A lone tryptophan sits in the helical binding site of this target, a bacterial addiction module antidote protein of the HigA family. It shares the site with isoleucines and methionines, along with a glutamate, an arginine and a lysine.

Target sequence: MPMHNPVHPGRILKEEILEPLGISAAEAARRLKLKRGGLSRVLNEHAAVSPSLAIRLEMAGVSTARMWLKMQSAYDCAKERRKPAPNVQRLVPENDRAAGVHWPDS

Starting minibinder, 76 residues: MKNEFGDLDEKTLEKFIEAALNKDSKEFRKLFRENFPKKHSDERIDRFMNIVGQMARIGGEEKDIKEFLELLASLS

Co-folded model of the target and the binder:
């Protein structure tokens, strides 16, 4: 069952990691070797957690890059699935043993 | 960084994951308070439950889920 409304990973980083540690966005950016503006956009959910950020978080001891990227992908897919379903035509022919995947109900 | 107080065994971690997947906040809170001494509000523990459930549904490895939950539990 797909996640209906997953939390943006930037919000998790902001609210559940940085704030409890008392680390400002500016200090986090310095330690992660990132520009503050770029990090701030992620923390405010205006930009995705990139592979670069995910790896830097792993190096900094905050989960694994794999986990951050999975969360971001799930967030992006859930956001896309909430849009009206397009009338997509199959690229792969239907066969007797496999039912096609249908767009989930909104 | 590993939290020595929150080194969950596999059986207990699977109970956390099951509670999170079922959105069973009463069970998740109970498990949390039994296994992590640091106090957190019910609202924050529910956010941890939602995050654990999110990680499990996207196919996160149990090791990664364990370490993330332990990290969250260790923070103020």
């Amino acid at each position: 069952m797909p996640m209906h409304n997953p939390v943006h990973p930037g919000r998790i980083l902001k609210e559940e990691i940085l704030e409890p540690l008392g680390i400002s966005a500016a200090e986090a950016a310095r330690r992660l070797k990132l520009k503050r503006g770029g990090l701030s956009r992620v923390l405010n959910e205006h930009a995705a957690v990139s592979p670069s950020l995910a790896i830097r978080l792993e190096m900094a001891g905050v989960s694994t890059a794999r986990m951050w990227l999975k969360m971001q992908s799930a967030y992006d897919c859930a956001k896309e699935r909430r849009k009206p379903a397009p009338n997509v035509q199959r690229l792969v022919p239907e066969n007797d043993r496999a039912a096609g995947v249908h767009w989930p109900d909104s | 960084m590993k939290n020595e107080f929150g080194d969950l065994d596999e059986k207990t971690l699977e109970k956390f994951i099951e509670a999170a997947l079922n959105k069973d906040s009463k069970e998740f809170r109970k498990l949390f308070r039994e296994n992590f001494p640091k106090k957190h509000s019910d609202e924050r523990i529910d956010r941890f439950m939602n995050i654990v459930g999110q990680m499990a549904r996207i196919g996160g490895e149990e090791k990664d889920i364990k370490e993330f939950l332990e990290l969250l539990a260790s923070l103020s």

The structures and binding effects described here all come from computation, and none has been measured at the bench. Each candidate is made from the reference, the best design so far, and its mutations carry forward only if it improves on that design.

## Candidate 1: F68I

Binder Phe68, on helix 4, rests against target Ile12, Ser63 and Trp68. Making it isoleucine is predicted to weaken binding. Ile68 only grazes Ser63, probably because a short, branched side chain cannot span the surface the ring covers.

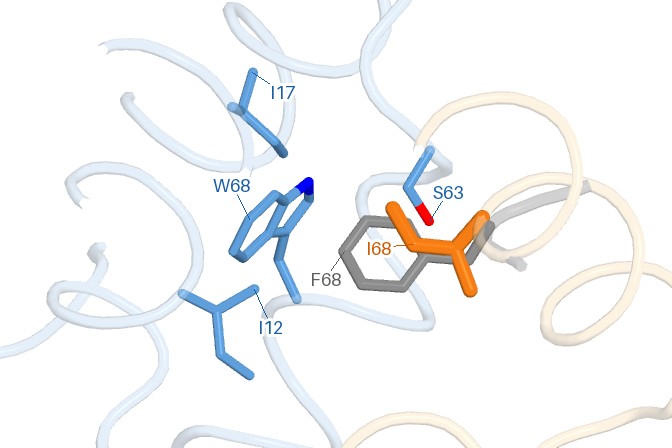
F68I, with the old side chain gray, the new one orange, and target Ile12, Ile17, Ser63 and Trp68 blue. These views use one predicted model apiece and draw its polar contacts as dashes; some don't hold up in repeat predictions, and the text doesn't count them.

## Candidate 2: E61R

Glu61, in a binder loop, forms a salt bridge with target Arg66. The computed outcome of E61R is no real change in binding. Two positive charges now sit close together, and binder Gln54 leaves target Met3, so the contacts do not explain this tolerance.

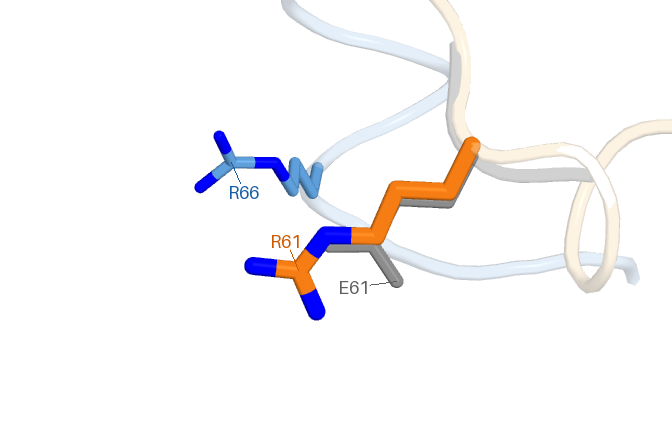
E61R beside target Arg66.

## Candidate 3: F68Y and L72I

Binder Phe68, against target Ile12, Ser63 and Trp68, gains a hydroxyl, while binder Leu72, which brushes target Glu16 and Ile17, becomes isoleucine. With both built in, the target is expected to find the binder a far looser partner. Ile72 keeps its light contacts, but Tyr68 merely skims Ile12 and Glu16. The hydroxyl may be costly to bury, though its effect is not isolated.

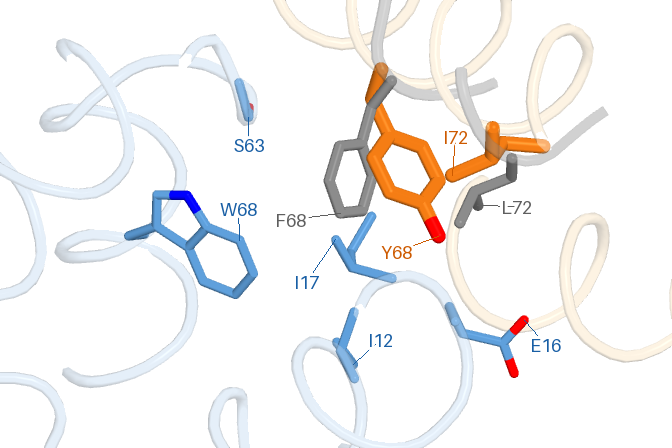
F68Y and L72I with target Ile12, Glu16, Ile17, Ser63 and Trp68.

## Candidate 4: F68M

Methionine replaces the same binder ring over target Ile12, Ser63 and Trp68. This leaves predicted binding about as it is. Met68 lightly touches target Ser63 and Met71, and contacts with target Met3 disappear. Perhaps a long, flexible nonpolar chain adapts where isoleucine cannot, although the sparse contacts hardly show it.

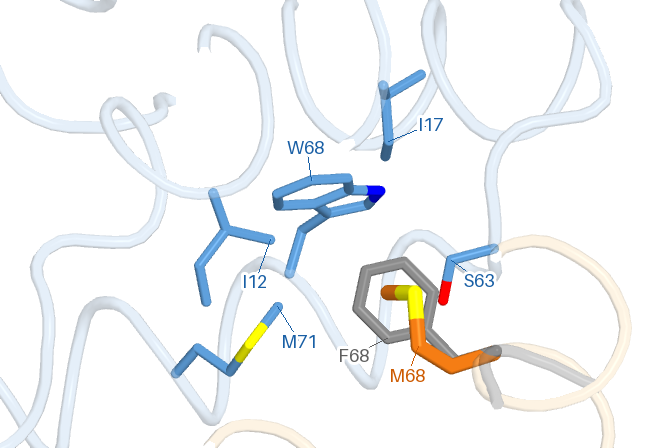
F68M with target Ile12, Ile17, Ser63, Trp68 and Met71.

## Candidate 5: K23E and M55Q

Binder Lys23, in a loop, has no lasting target contact, while Met55, on helix 3, lies against target Met67 and Met71. The modelled outcome is a gain in binding, and this becomes the reference. Glu23 and binder Arg57 now hydrogen-bond to target His4, as packing on Met3 is lost. Gln55 keeps both methionine contacts. The new bonds may help, but either mutation could be responsible.

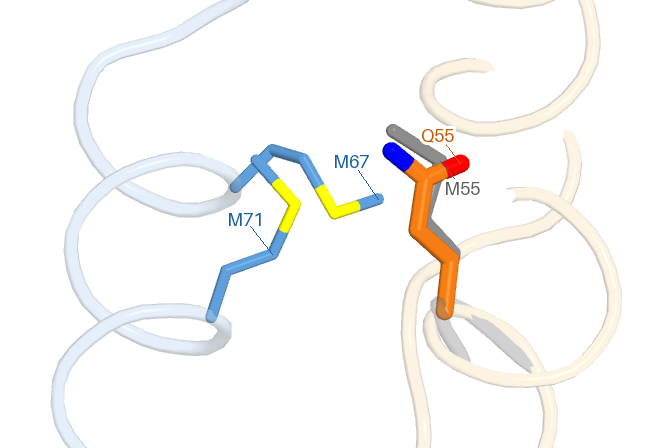
M55Q with target Met67 and Met71.

## Candidate 6: E23K and F32H

Binder Glu23, bonded to target His4, reverts to lysine, and Phe32, on helix 2 without steady target contact, becomes histidine. The target is predicted to find this a tighter partner, so it becomes the reference, retaining Gln55.

Neither new residue holds the target. The His4 contacts go, binder Gln54 and Arg57 return to target Met3, and binder Glu61 settles against target Arg66. The gain looks indirect, and the His4 bonds appear dispensable.

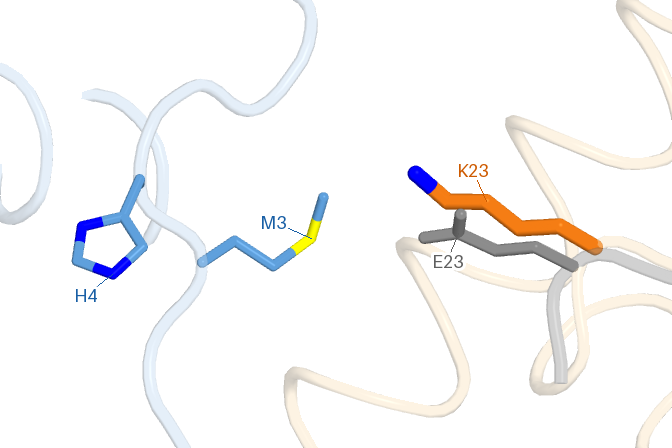
E23K with target Met3 and His4.

## Candidate 7: N50V

Binder Asn50, on helix 3, makes no persistent target contact. Valine here leaves computed binding essentially unchanged. It just reaches target Val7, presumably burying too little surface to matter.

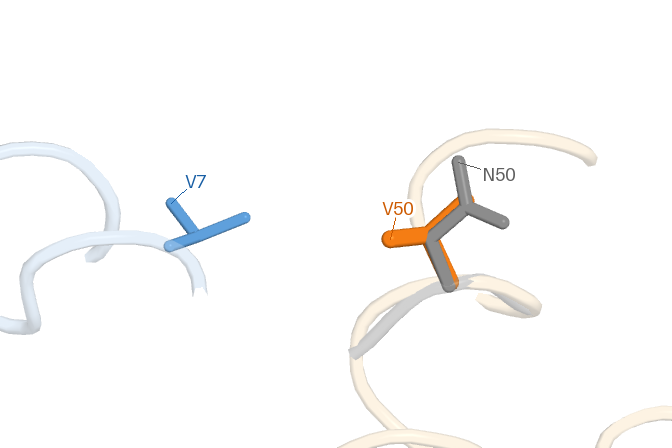
N50V with target Val7.

## Candidate 8: D42E and Q55L

On binder helix 3, Asp42 has no regular target partner and Gln55 lies against target Met67 and Met71. The predicted result of the pair is a large loss of binding. Glu42 stays unengaged and Leu55 keeps both methionines, but packing elsewhere shifts from target Met3 and Glu16 toward Ile17. The binder may seat less well, through either mutation.

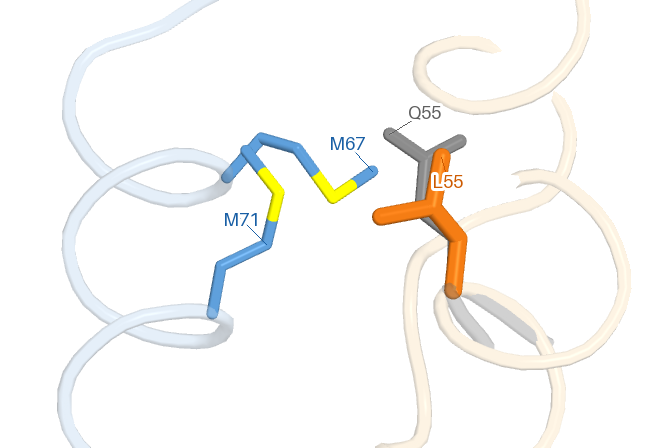
Q55L with target Met67 and Met71.

## Candidate 9: I58V and I65S

Binder Ile58, on helix 3, nestles against target Lys70, Met71 and Ala74, while Ile65, on helix 4, grazes target Met67. With both shortened, the target should find a much looser partner, by prediction. Val58 retains only Ala74, Ser65 still grazes Met67, and packing on target Met3 is lost. Reduced reach at 58 is a plausible cause, but serine could also undermine the binder's own packing.

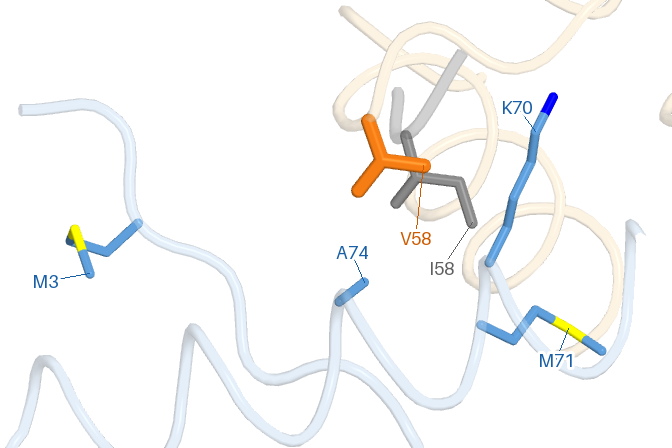
I58V with target Met3, Lys70, Met71 and Ala74.

## Candidate 10: Q54M

Binder Gln54, on helix 3, contacts target Met3, Pro6 and Val7, and hydrogen-bonds to the Val7 backbone. Methionine here strengthens predicted binding, giving a new reference. Met54 gives up the bond and lies between target Pro6 and Met71. Joining the target's loop and helix with a flexible nonpolar chain seems worth more than a hydrogen bond for which water competes.

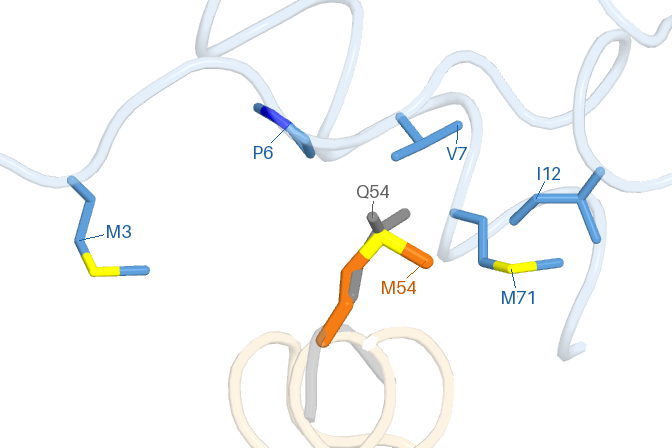
Q54M with target Met3, Pro6, Val7, Ile12 and Met71.

## Candidate 11: R57G

Binder Arg57, on helix 3, leans on target Met3. Removing its side chain brings no real change in modelled binding. Gly57 only brushes target Met1, suggesting that the Met3 contact contributes little.

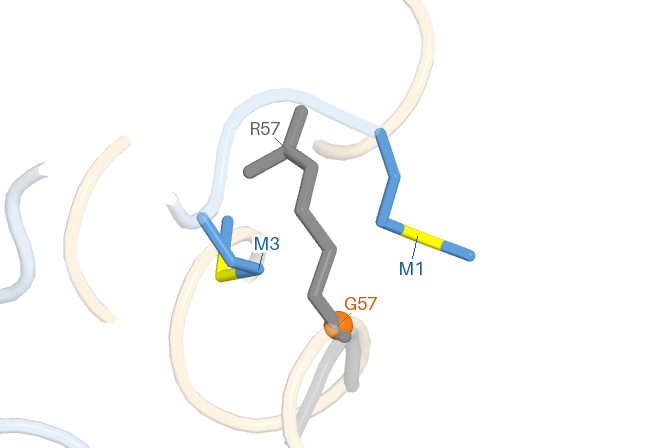
R57G with target Met1 and Met3.

## Candidate 12: R44Y and E61A

Binder Arg44, on helix 3, rests on target Pro20, and loop residue Glu61 pairs with target Arg66. If both mutations go in, the target is expected to find a far looser partner. Neither replacement keeps a steady contact, and target Ile12 trades binder Ile51 for Met54. Since E61R is tolerated earlier, suspicion falls on position 44 or the combination, more than on the salt bridge alone.

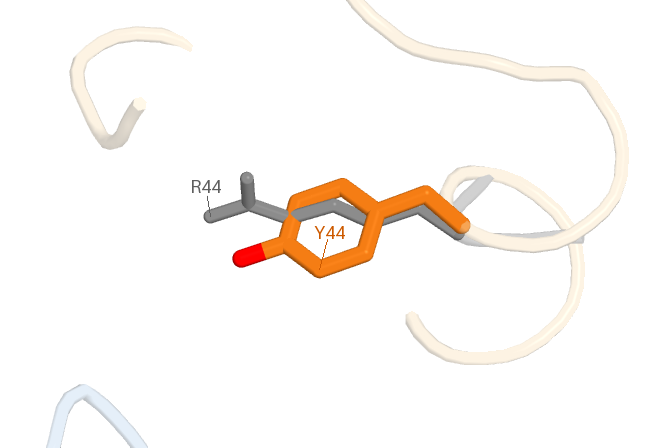
R44Y, with the old binder laid onto the new pose and no target residue near enough to draw.

## Candidate 13: R47N and F68L

Binder Arg47, on helix 3, forms a salt bridge with target Glu16, and Phe68 by now contacts target Ile12, Ser63, Met67, Trp68 and Met71. Together these mutations greatly weaken predicted binding. Asn47 touches and hydrogen-bonds to Glu16, while Leu68 only skims target Ile17 and Ser63. Losing the charge pair and losing the broad ring could both contribute.

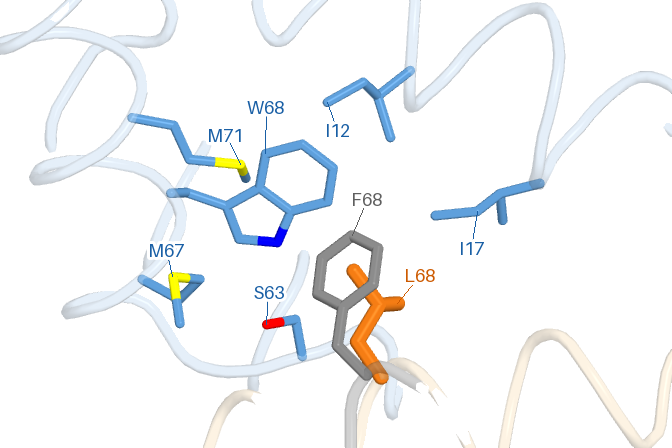
F68L with target Ile12, Ile17, Ser63, Met67, Trp68 and Met71.

## Candidate 14: G60Y and L75V

Both binder positions lie in loops: Gly60 brushes target Met67 and Lys70, and Leu75 covers target Pro20 and Leu21. The computed outcome is a large loss of binding.

Yet Tyr60 lies against target Met67, Lys70 and Met71, bonding to the backbone of the latter two, and Val75 adds target Ile17. Meanwhile binder Gln55 loses Met71 and Ile58 loses Lys70. Tyrosine may displace its neighbours or strain a turn suited to glycine, though valine may share the blame.

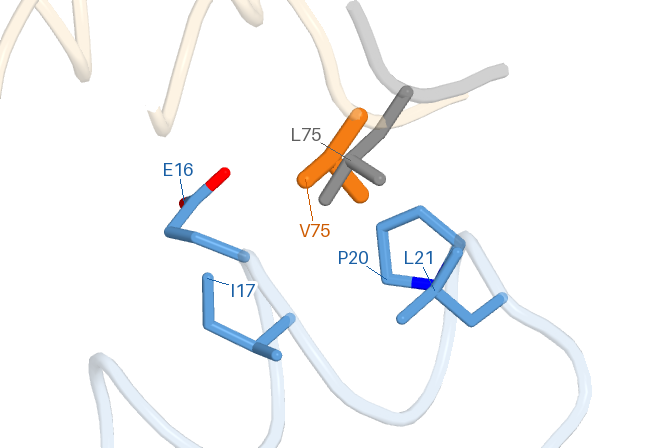
L75V with target Glu16, Ile17, Pro20 and Leu21.

## Candidate 15: S76E

The binder's terminal Ser76 grazes target Pro20. With glutamate there, the target is predicted to find an essentially unchanged partner. Glu76 makes the same glancing contact, its charge probably left in solvent.

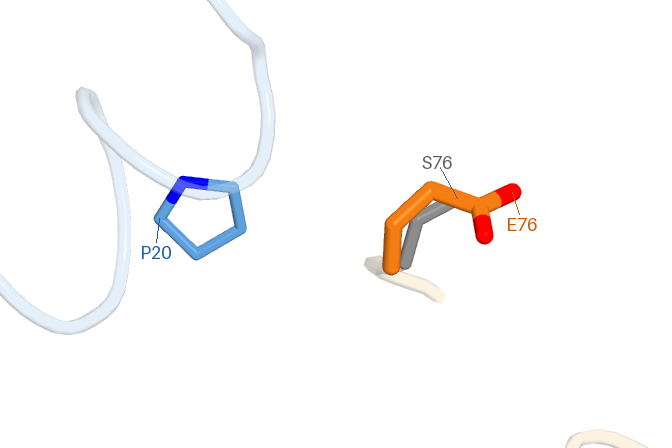
S76E with target Pro20.

## Candidate 16: F68Y and L72N

Binder Phe68 occupies the patch around target Trp68, and Leu72 lies against target Glu16. These more polar replacements sharply weaken predicted binding. The complex cannot be placed reliably, so there are no new contacts to read. Polar groups may spoil the nonpolar face of helix 4, though tyrosine is again not tested alone.

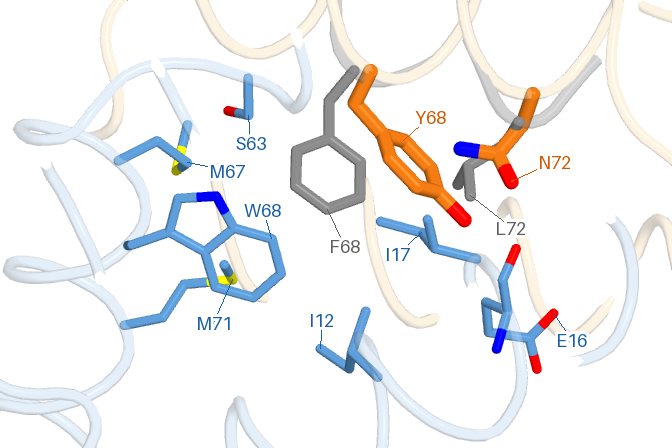
F68Y and L72N laid onto the earlier pose, with target residues including Ile12, Glu16 and Trp68.

## Candidate 17: I58T and L72P

Binder Ile58 meets target Lys70, Met71 and Ala74, and Leu72 meets target Glu16. The modelled outcome of changing both is a severe loss of binding. No trustworthy arrangement of the complex emerges. Proline probably disrupts helix 4, and threonine offers less nonpolar surface, but their effects cannot be separated.

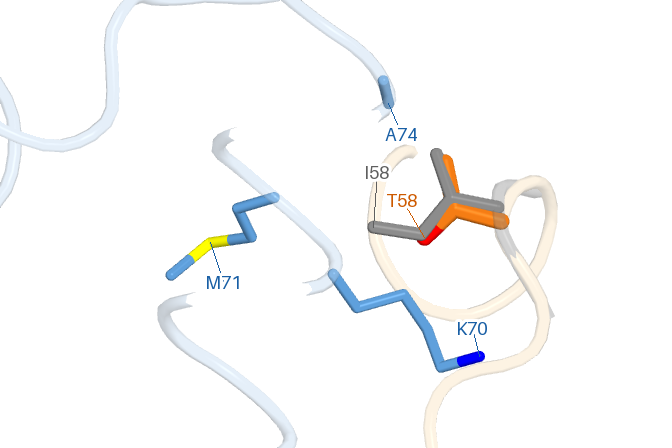
I58T laid onto the earlier pose, with target Lys70, Met71 and Ala74.

## The resulting design

The best design is candidate 10, carrying F32H, Q54M and M55Q. It is predicted to bind far better than the start, with a confidently modelled interface.

Final sequence: MKNEFGDLDEKTLEKFIEAALNKDSKEFRKLHRENFPKKHSDERIDRFMNIVGMQARIGGEEKDIKEFLELLASLS

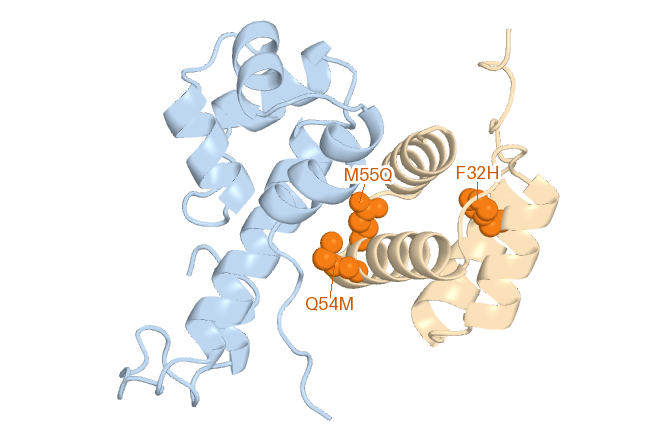
The final complex, target pale blue and binder pale orange, with side chains that differ from the start as orange spheres.

## What this target wants

The predictions favor a largely nonpolar face on binder helices 3 and 4. Position 68 suits phenylalanine against the target's Trp68 patch, with methionine tolerated and isoleucine worse. Position 54 prefers methionine to glutamine, reaching target Pro6 and Met71, the only gain traced to a single mutation. Binder Ile51 covers target Ile12, while Gln55 and Ile58 gather around target Met71.

Around that face, the favored design pairs binder Arg47 with target Glu16, and binder Glu61 and Asp64 with target Arg66, although the charge at 61 is negotiable. Binder Arg44 and Leu75 meet target Pro20, and Leu71 and Leu72 meet target Val62 and Glu16, respectively. Binder positions 50, 57 and 76 tolerate the changes tried.

On the less certain evidence of paired mutations, the predictions discourage smaller side chains at 58, tyrosine at 44, 60 or 68, leucine at 55 or 68, and polar or helix-breaking residues at 65 and 72. They also caution against gaining new contacts at the expense of existing packing.